User: The target is a DUF4286 domain-containing protein from Bacteroidota, or possibly one domain of it. Its site spans helices and adjoining loops, and the binder is a nanobody.

Target sequence: MLILNVTSKVAHRIEQEWKAWTKDVWIPRMLATGFFGEFRFCKLRENDDEEGRMYVVQMYCDSEENYQTFLNEYDELIRQEAYARFGDAFIAFRTVMETLH

Starting nanobody: QVQLVESGGRLVQTGGSLRLSCAASGDTFNIVTIGWFRQAPGKEREFVAAILWASRTTYYADSVAGRFTISRDNAKNTVALQMNSLKPEDTAIYYCAATVNISPSKKEVYWGQGTQVTVSS

Modelled complex:
Amino acid sequence: MLILNVTSKVAHRIEQEWKAWTKDVWIPRMLATGFFGEFRFCKLRENDDEEGRMYVVQMYCDSEENYQTFLNEYDELIRQEAYARFGDAFIAFRTVMETLH
Amino acid sequence: QVQLVESGGRLVQTGGSLRLSCAASGDTFNIVTIGWFRQAPGKEREFVAAILWASRTTYYADSVAGRFTISRDNAKNTVALQMNSLKPEDTAIYYCAATVNISPSKKEVYWGQGTQVTVSS
């Protein structure tokens, strides 16, 4: 099982709009590809920062091979949409993790 | 292998309706999702709608929500896109795409050739 872990630092001025869009548009878009069967959408607690607030989305994919196919076929289309809407008001950092048990 | 064939694209007037079909053939028993994307001249390809095969959960782009309906016909392995209240902004080549399990551990994505929809003012 692979986990696409996306940590986002989101400017306070766009926080509510970004949260709503992530929940109602981005996560559903990822599910609609058929490559992710499960997700978690989390806010980091006790993370106070003057520049923004930290959020984590985890999307669950069953293998490295399927994750690479998703990257090749869909990832750029979906990422273009996020940057077109929010520009540079957030920074996203992606970590791919493998479950060990 | 899966082949996808779109049909139904044509010229229609603003405010009109059109029904697109995507017929899936080949190894279609393990379809995960089928969706529609579109590409207007000079623009990037964009998501329109999708349906998860097993649950029949549907997803729509905001620009088409309430106007377009995606549906599945189990008997024919066909997905339809009913497009109502068409606008000139809906003018595009519409592509069907399917995510398919080709083995217990591997998925592939197949694309159709596209069908042209033109909405005149």
């Amino acid at each position: 099982m692979l986990i696409l872990n996306v940590t986002s630092k989101v400017a306070h001025r766009i926080e509510q709009e970004w949260k709503a869009w992530t929940k109602d548009v981005w996560i559903p878009r990822m599910l609609a590809t058929g490559f992710f069967g499960e997700f978690r959408f989390c806010k980091l607690r006790e993370n106070d920062d003057e520049e923004g607030r930290m959020y984590v989305v985890q999307m669950y994919c069953d293998s490295e091979e399927n994750y690479q196919t998703f990257l090749n076929e869909y990832d750029e289309l979906i990422r273009q949409e996020a940057y077109a809407r929010f520009g540079d008001a957030f920074i996203a950092f992606r970590t791919v993790m493998e479950t060990l048990h | 292998q899966v082949q996808l064939v779109e049909s139904g694209g044509r010229l229609v007037q603003t405010g009109g309706s059109l029904r697109l079909s995507c017929a899936a053939s080949g190894d279609t028993f393990n379809i995960v999702t089928i969706g529609w994307f579109r590409q207007a001249p000079g623009k990037e390809r964009e998501f329109v709608a999708a349906i998860l095969w097993a649950s029949r959960t549907t997803y729509y782009a905001d620009s088409v929500a309430g106007r377009f309906t995606i549906s599945r016909d189990n008997a024919k392995n066909t997905v339809a896109l009913q497009m109502n209240s068409l606008k000139p902004e809906d003018t595009a080549i519409y592509y069907c795409a399917a995510t398919v399990n080709i083995s217990p551990s591997k998925k592939e994505v197949y694309w159709g050739q596209g069908t042209q929809v033109t909405v005149s003012s």

What does the site offer?

Reply: The target's helices present nonpolar surface at Pro28, Leu31, Ala32, Tyr74 and Leu77, alongside polar Thr33 and Asn66 and acidic Glu65 and Glu73. Its loops add Gly34, Phe35 and Asp62. Numbering is sequential along each chain, with no antibody scheme. All structures and binding effects here are predictions, so they may be mistaken. Each candidate is made from, and compared with, the incumbent, the best design so far.

User: What happens with Thr99Ser, Ser105Thr and Lys107Thr in the nanobody's CDR3?

Reply: Together they are predicted to weaken binding greatly. In the starting design, binder Thr99 hydrogen-bonds to the backbone of target Thr33, binder Ser105 and Lys107 bond through their backbones to target Asn66, and Lys107 forms a salt bridge with target Asp62. Threonine cannot supply that charge, which may matter, but the candidate has no reliable pose to inspect.

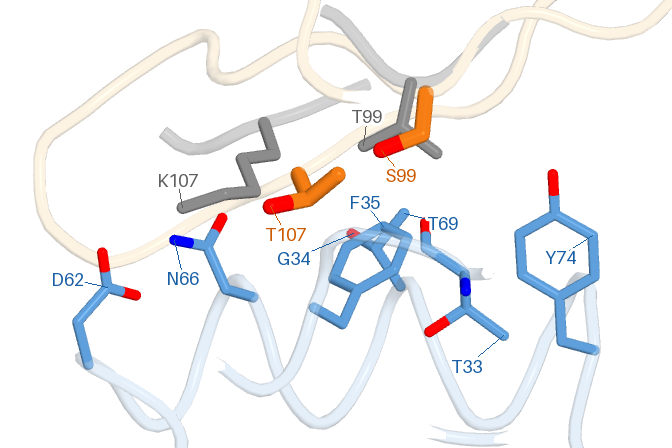
Lys107Thr and Thr99Ser are overlaid on the incumbent's pose near target Thr33, Phe35 and Asp62, with old side chains gray, new ones orange and target residues blue. In every panel, a dashed line is a polar contact in that particular model; the description keeps to bonds found in a majority of the models.

User: How about Thr33Arg, Tyr59Asn and Ser105Asp?

Reply: This set is predicted to impair binding severely. The binder's Thr33, in CDR1, hydrogen-bonds to the backbone of target Ala32, while its Tyr59, in CDR2, rests against target Pro28 and Ala32. The new contacts are uncertain. Arginine may be too long, asparagine offers less nonpolar surface, and aspartate could repel target Asp62.

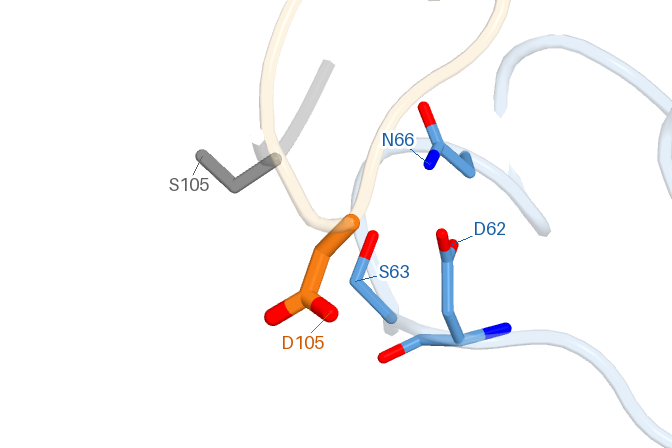
Ser105Asp is overlaid on the incumbent's pose beside target Asp62, Ser63 and Asn66.

User: And Thr99Ile, Ser105Val and Lys107Met?

Reply: Binding is predicted to weaken sharply, and no dependable pose emerges. These nonpolar side chains remove both the hydroxyl of binder Thr99 and the charge facing target Asp62. Either loss could contribute, though their effects cannot be separated here.

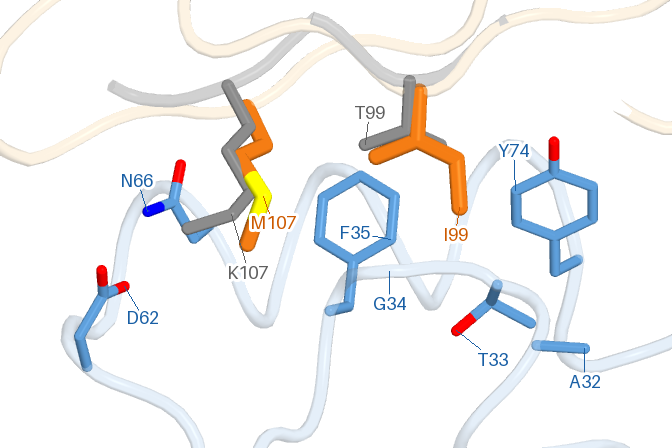
Lys107Met and Thr99Ile appear on the incumbent's pose with target Thr33, Phe35 and Asp62.

User: What do Leu52Lys, Tyr59Glu and Ser105Asn do?

Reply: They are predicted to impair binding greatly. Binder Leu52, in CDR2, only grazes target Leu31 and Ala32, next to the patch covered by binder Tyr59. The new side chains cannot be placed with confidence, but bringing two charges against nonpolar surface could be costly, because charged groups prefer to stay in water.

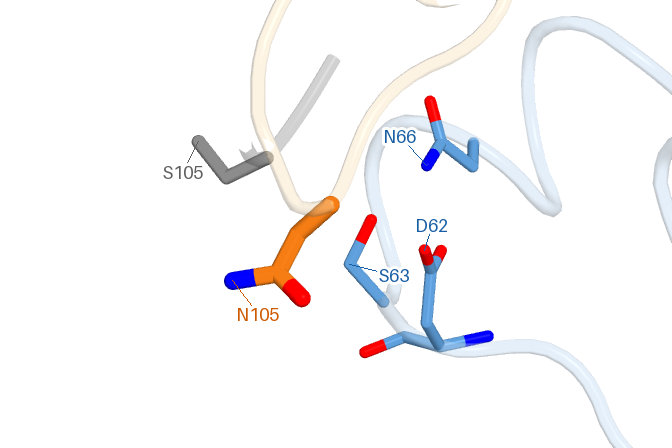
Ser105Asn is superimposed on the incumbent's pose near target Asp62, Ser63 and Asn66.

User: How does the candidate with Thr33Val, Arg56Leu and Glu108Lys fare?

Reply: Its substitutions are predicted to weaken binding. Binder Arg56, in CDR2, has no steady target contact, and binder Glu108, in CDR3, just brushes target Thr69. Valine resembles binder Thr33 in shape but lacks its hydroxyl, so losing the bond to target Ala32 is a plausible cause. The pose is too uncertain to confirm this.

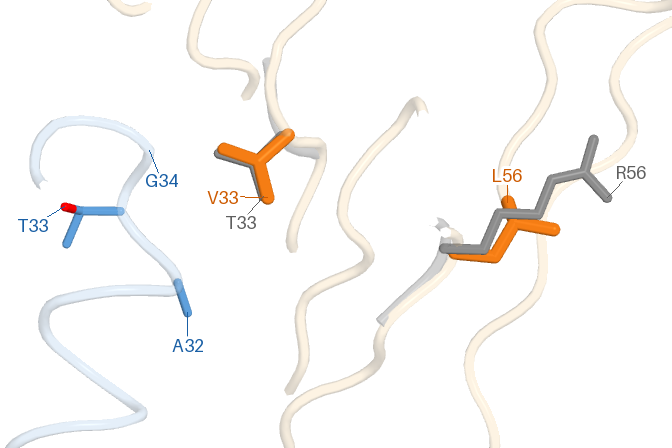
Thr33Val and Arg56Leu are shown with target Ala32, Thr33 and Gly34.

User: What about Leu52Phe, Tyr59Ser and Glu108Met?

Reply: That combination is predicted to impair binding heavily. Of the original residues, only binder Tyr59 makes substantial contact, and serine may be too small to cover target Pro28 and Ala32. With no trustworthy pose, the other substitutions remain possible causes too.

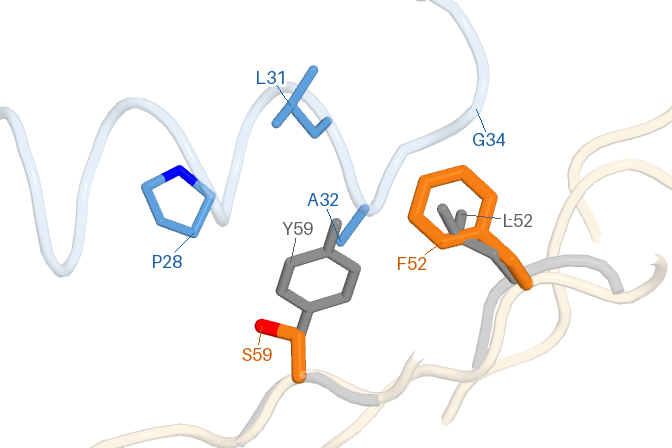
Tyr59Ser and Leu52Phe are laid onto the incumbent's pose by target Pro28, Leu31 and Ala32.

User: What does Ala50Arg do alone?

Reply: It is predicted to weaken binding greatly. Binder Ala50, in CDR2, lightly touches target Ala32, and the arginine candidate has no clear placement. A long, charged side chain probably cannot fit here, so light contact need not mean spare room.

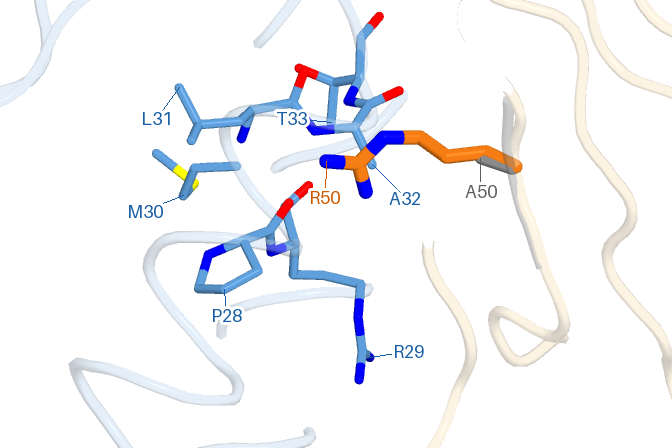
Ala50Arg is overlaid on the incumbent's pose beside target Pro28 through Thr33.

User: And Ser105Gly?

Reply: This substitution is predicted to strengthen binding greatly, and the candidate becomes the incumbent. Glycine makes the same backbone hydrogen bond to target Asn66 as serine, so that contact does not explain the gain. Glycine can adopt backbone angles that other residues find strained, which may let CDR3 settle more easily.

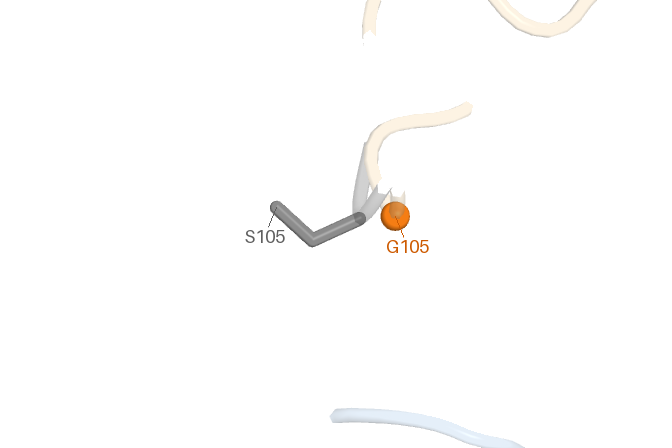
Ser105Gly is shown with no target residue close enough to draw.

User: What follows from adding Leu52Trp, Tyr59Phe and Lys107Val?

Reply: Binding is predicted to weaken severely. In the incumbent, Lys107 lies against target Gly34, Phe35 and Asn66 while pairing with target Asp62. Valine has neither that reach nor that charge, and tryptophan at binder position 52 may crowd the interface. Both are inferences, since the candidate's pose is unresolved.

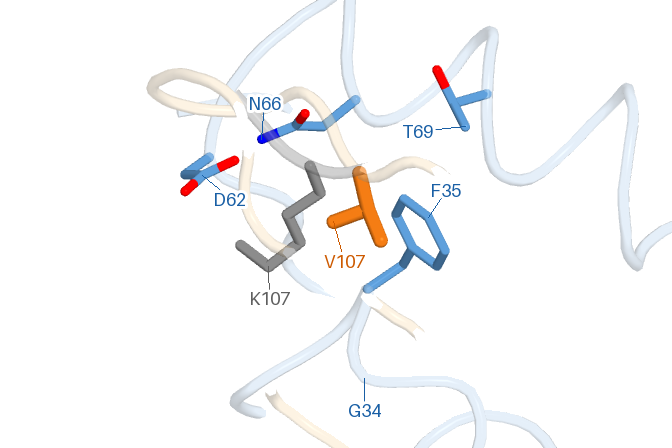
Lys107Val appears on the incumbent's pose among target Gly34, Phe35, Asp62 and Asn66.

User: How about Tyr59Phe, Lys106Arg and Val109Ala?

Reply: These are predicted to improve binding, and all three pass into the new incumbent. Binder Phe59 keeps tyrosine's contacts with target Pro28 and Ala32 and adds Leu31, a nonpolar patch that may suit a ring without a hydroxyl. In CDR3, Arg106 preserves lysine's salt bridge to target Glu65, while the smaller Ala109 retains target Phe35 and Glu73 but gives up Tyr74. Binder framework residue Trp111 also gains contact with target Leu77. No single substitution can take the credit.

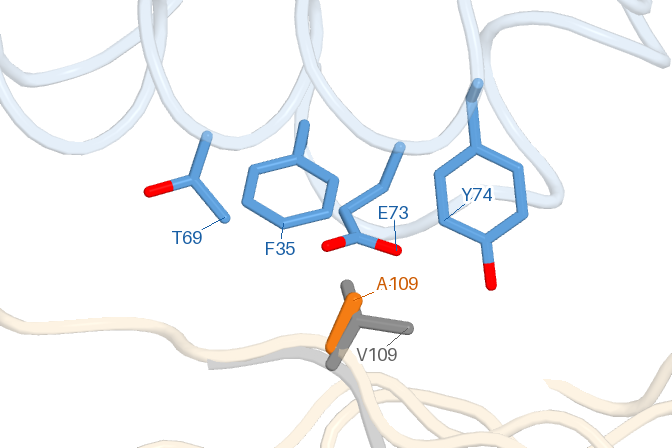
Val109Ala is shown with target Phe35, Thr69, Glu73 and Tyr74.

User: What happens with Thr33Lys, Gly105Leu and Arg106Glu?

Reply: They are predicted to impair binding greatly, leaving no convincing pose. Glutamate puts a negative charge where binder Arg106 pairs with target Glu65, probably turning attraction into repulsion. Lysine may also disrupt the bond to target Ala32, and leucine removes glycine's backbone freedom.

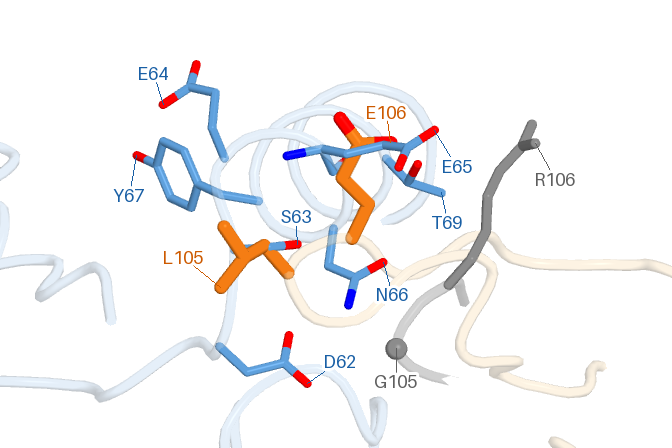
Gly105Leu and Arg106Glu are overlaid on the incumbent's pose near target Asp62, Glu65 and Asn66.

User: What is the effect of Val32Ala in the binder?

Reply: Binding is predicted to weaken sharply. This CDR1 valine sits against target Gly34, whose lack of a side chain allows a close approach. Alanine's contacts cannot be assigned, but it may be too short to fill that space or support the loop.

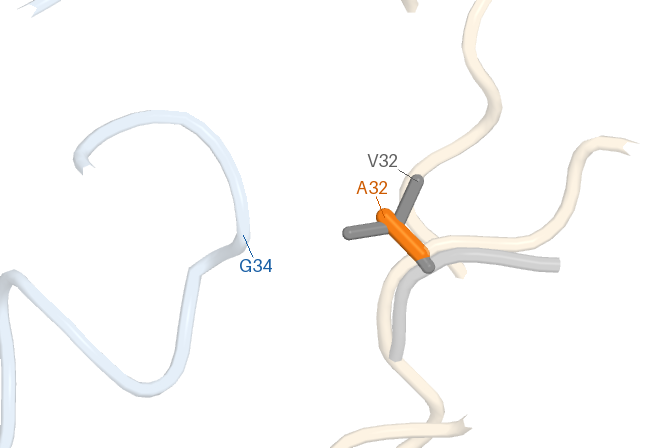
Val32Ala is laid onto the incumbent's pose next to target Gly34.

User: And Thr33Ser, Leu52Phe and Gly105Tyr?

Reply: The trio is predicted to impair binding severely, and its placement is unclear. Serine keeps a hydroxyl but loses a methyl that may help the binder fit against target Thr33. Phenylalanine adds bulk where leucine only skims target Leu31, and tyrosine could distort the backbone that bonds to target Asn66.

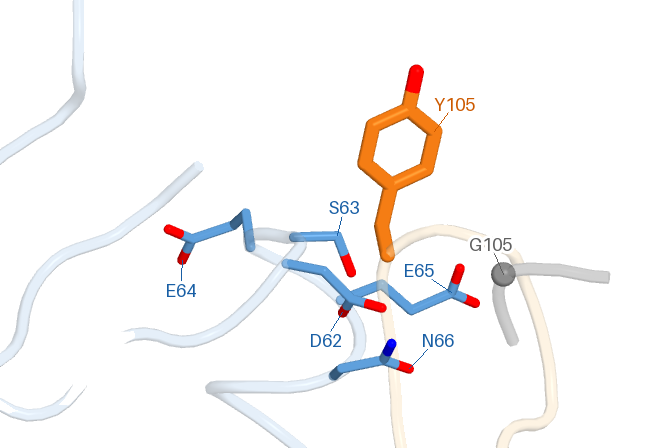
Gly105Tyr appears on the incumbent's pose beside target Asp62 through Asn66.

User: How does Ala97Glu fare?

Reply: It is predicted to weaken binding greatly. Binder Ala97, at the base of CDR3, makes only marginal contact with target Tyr74. Glutamate yields no reliable pose, perhaps because it forces a larger, charged group into a tight space beside that ring.

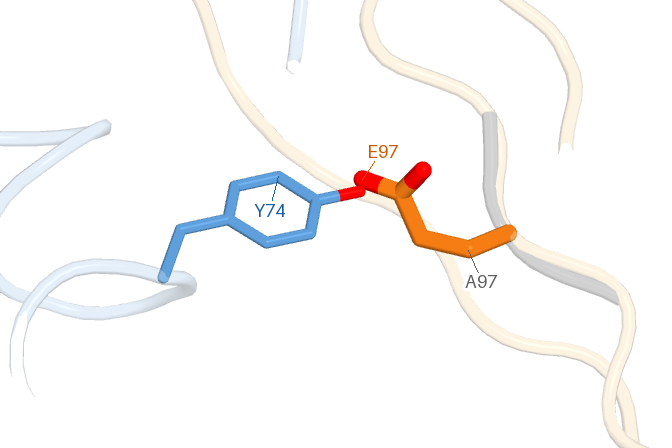
Ala97Glu is superimposed on the incumbent's pose near target Tyr74.

User: What about Arg106Pro?

Reply: Proline here is predicted to impair binding heavily. It cannot reproduce arginine's salt bridge to target Glu65, and it constrains the backbone between binder Gly105 and Lys107, which both bond to target Asn66. Without a dependable pose, either explanation remains open.

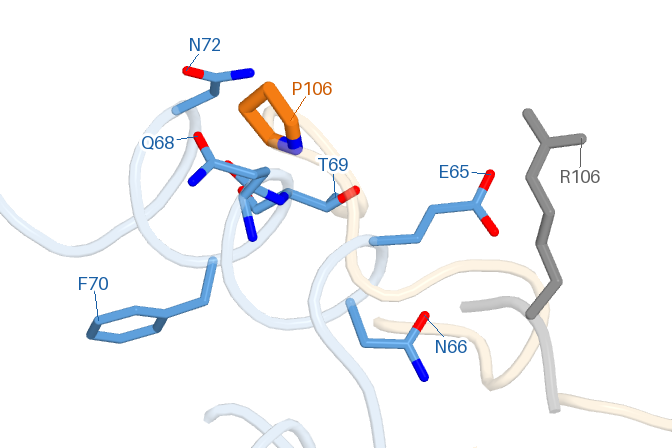
Arg106Pro is overlaid on the incumbent's pose with target Glu65, Asn66 and Thr69.

User: And Thr99Val?

Reply: This substitution is predicted to weaken binding. Valine stays against target Phe35 and reaches Tyr74, but loses threonine's contact with target Gly34 and its hydrogen bond to the backbone of target Thr33. Binder Ala109 also loses contact with target Phe35. Since valine and threonine are similar in size, the hydroxyl seems worth more than the new nonpolar contact.

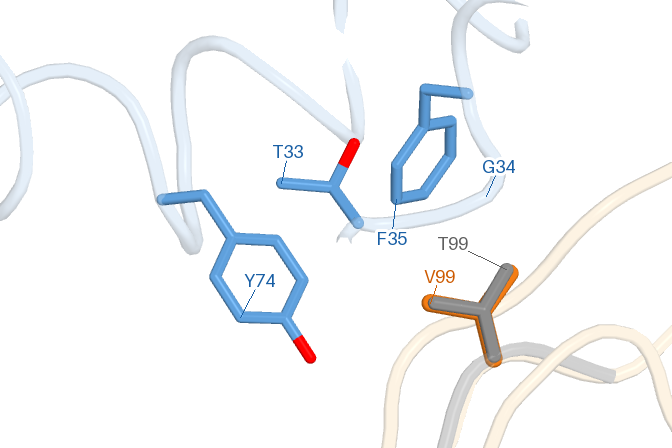
Thr99Val is shown with target Thr33, Gly34, Phe35 and Tyr74.

User: Which design comes out best overall?

Reply: The incumbent carrying Tyr59Phe, Ser105Gly, Lys106Arg and Val109Ala does. Together these are predicted to strengthen binding greatly over the start, with a confidently modelled interface.

Final sequence: QVQLVESGGRLVQTGGSLRLSCAASGDTFNIVTIGWFRQAPGKEREFVAAILWASRTTFYADSVAGRFTISRDNAKNTVALQMNSLKPEDTAIYYCAATVNISPGRKEAYWGQGTQVTVSS

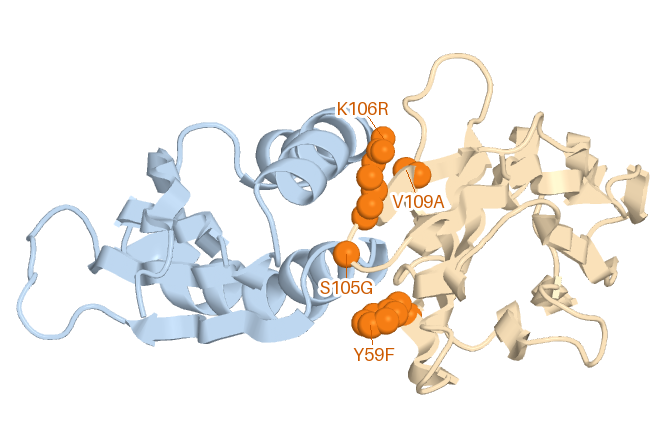
The whole final complex shows the target in pale blue and the binder in pale orange, with side chains that differ from the start as orange spheres.

User: So what does this target want from a binder?

Reply: The predictions favor a close fit around target Ala32 through Phe35, with valine at binder position 32 and threonines at 33 and 99 bonding to the target's backbone. They favor glycine at binder position 105, followed by positive side chains at 106 and 107 for target Glu65 and Asp62, while that loop's backbone engages target Asn66.

Aromatic residues cover much of the rest. Binder Phe59 meets target Pro28, Leu31 and Ala32, and binder Phe47 meets target Arg29 and Ala32. Binder Phe37 and Trp111 cover target Tyr74 and Leu77, with Trp111 also bonding to target Glu73. A small alanine is accommodated at binder position 109.

On the binder, the predictions argue against large charged residues at 50 and 97, shortening Val32, removing the hydroxyl at 99 and placing proline at 106. Reversing the charge at 106, removing it at 107, replacing Thr33, adding bulk at 105 and losing the ring at 59 also look unfavorable, though that evidence comes only from combined substitutions.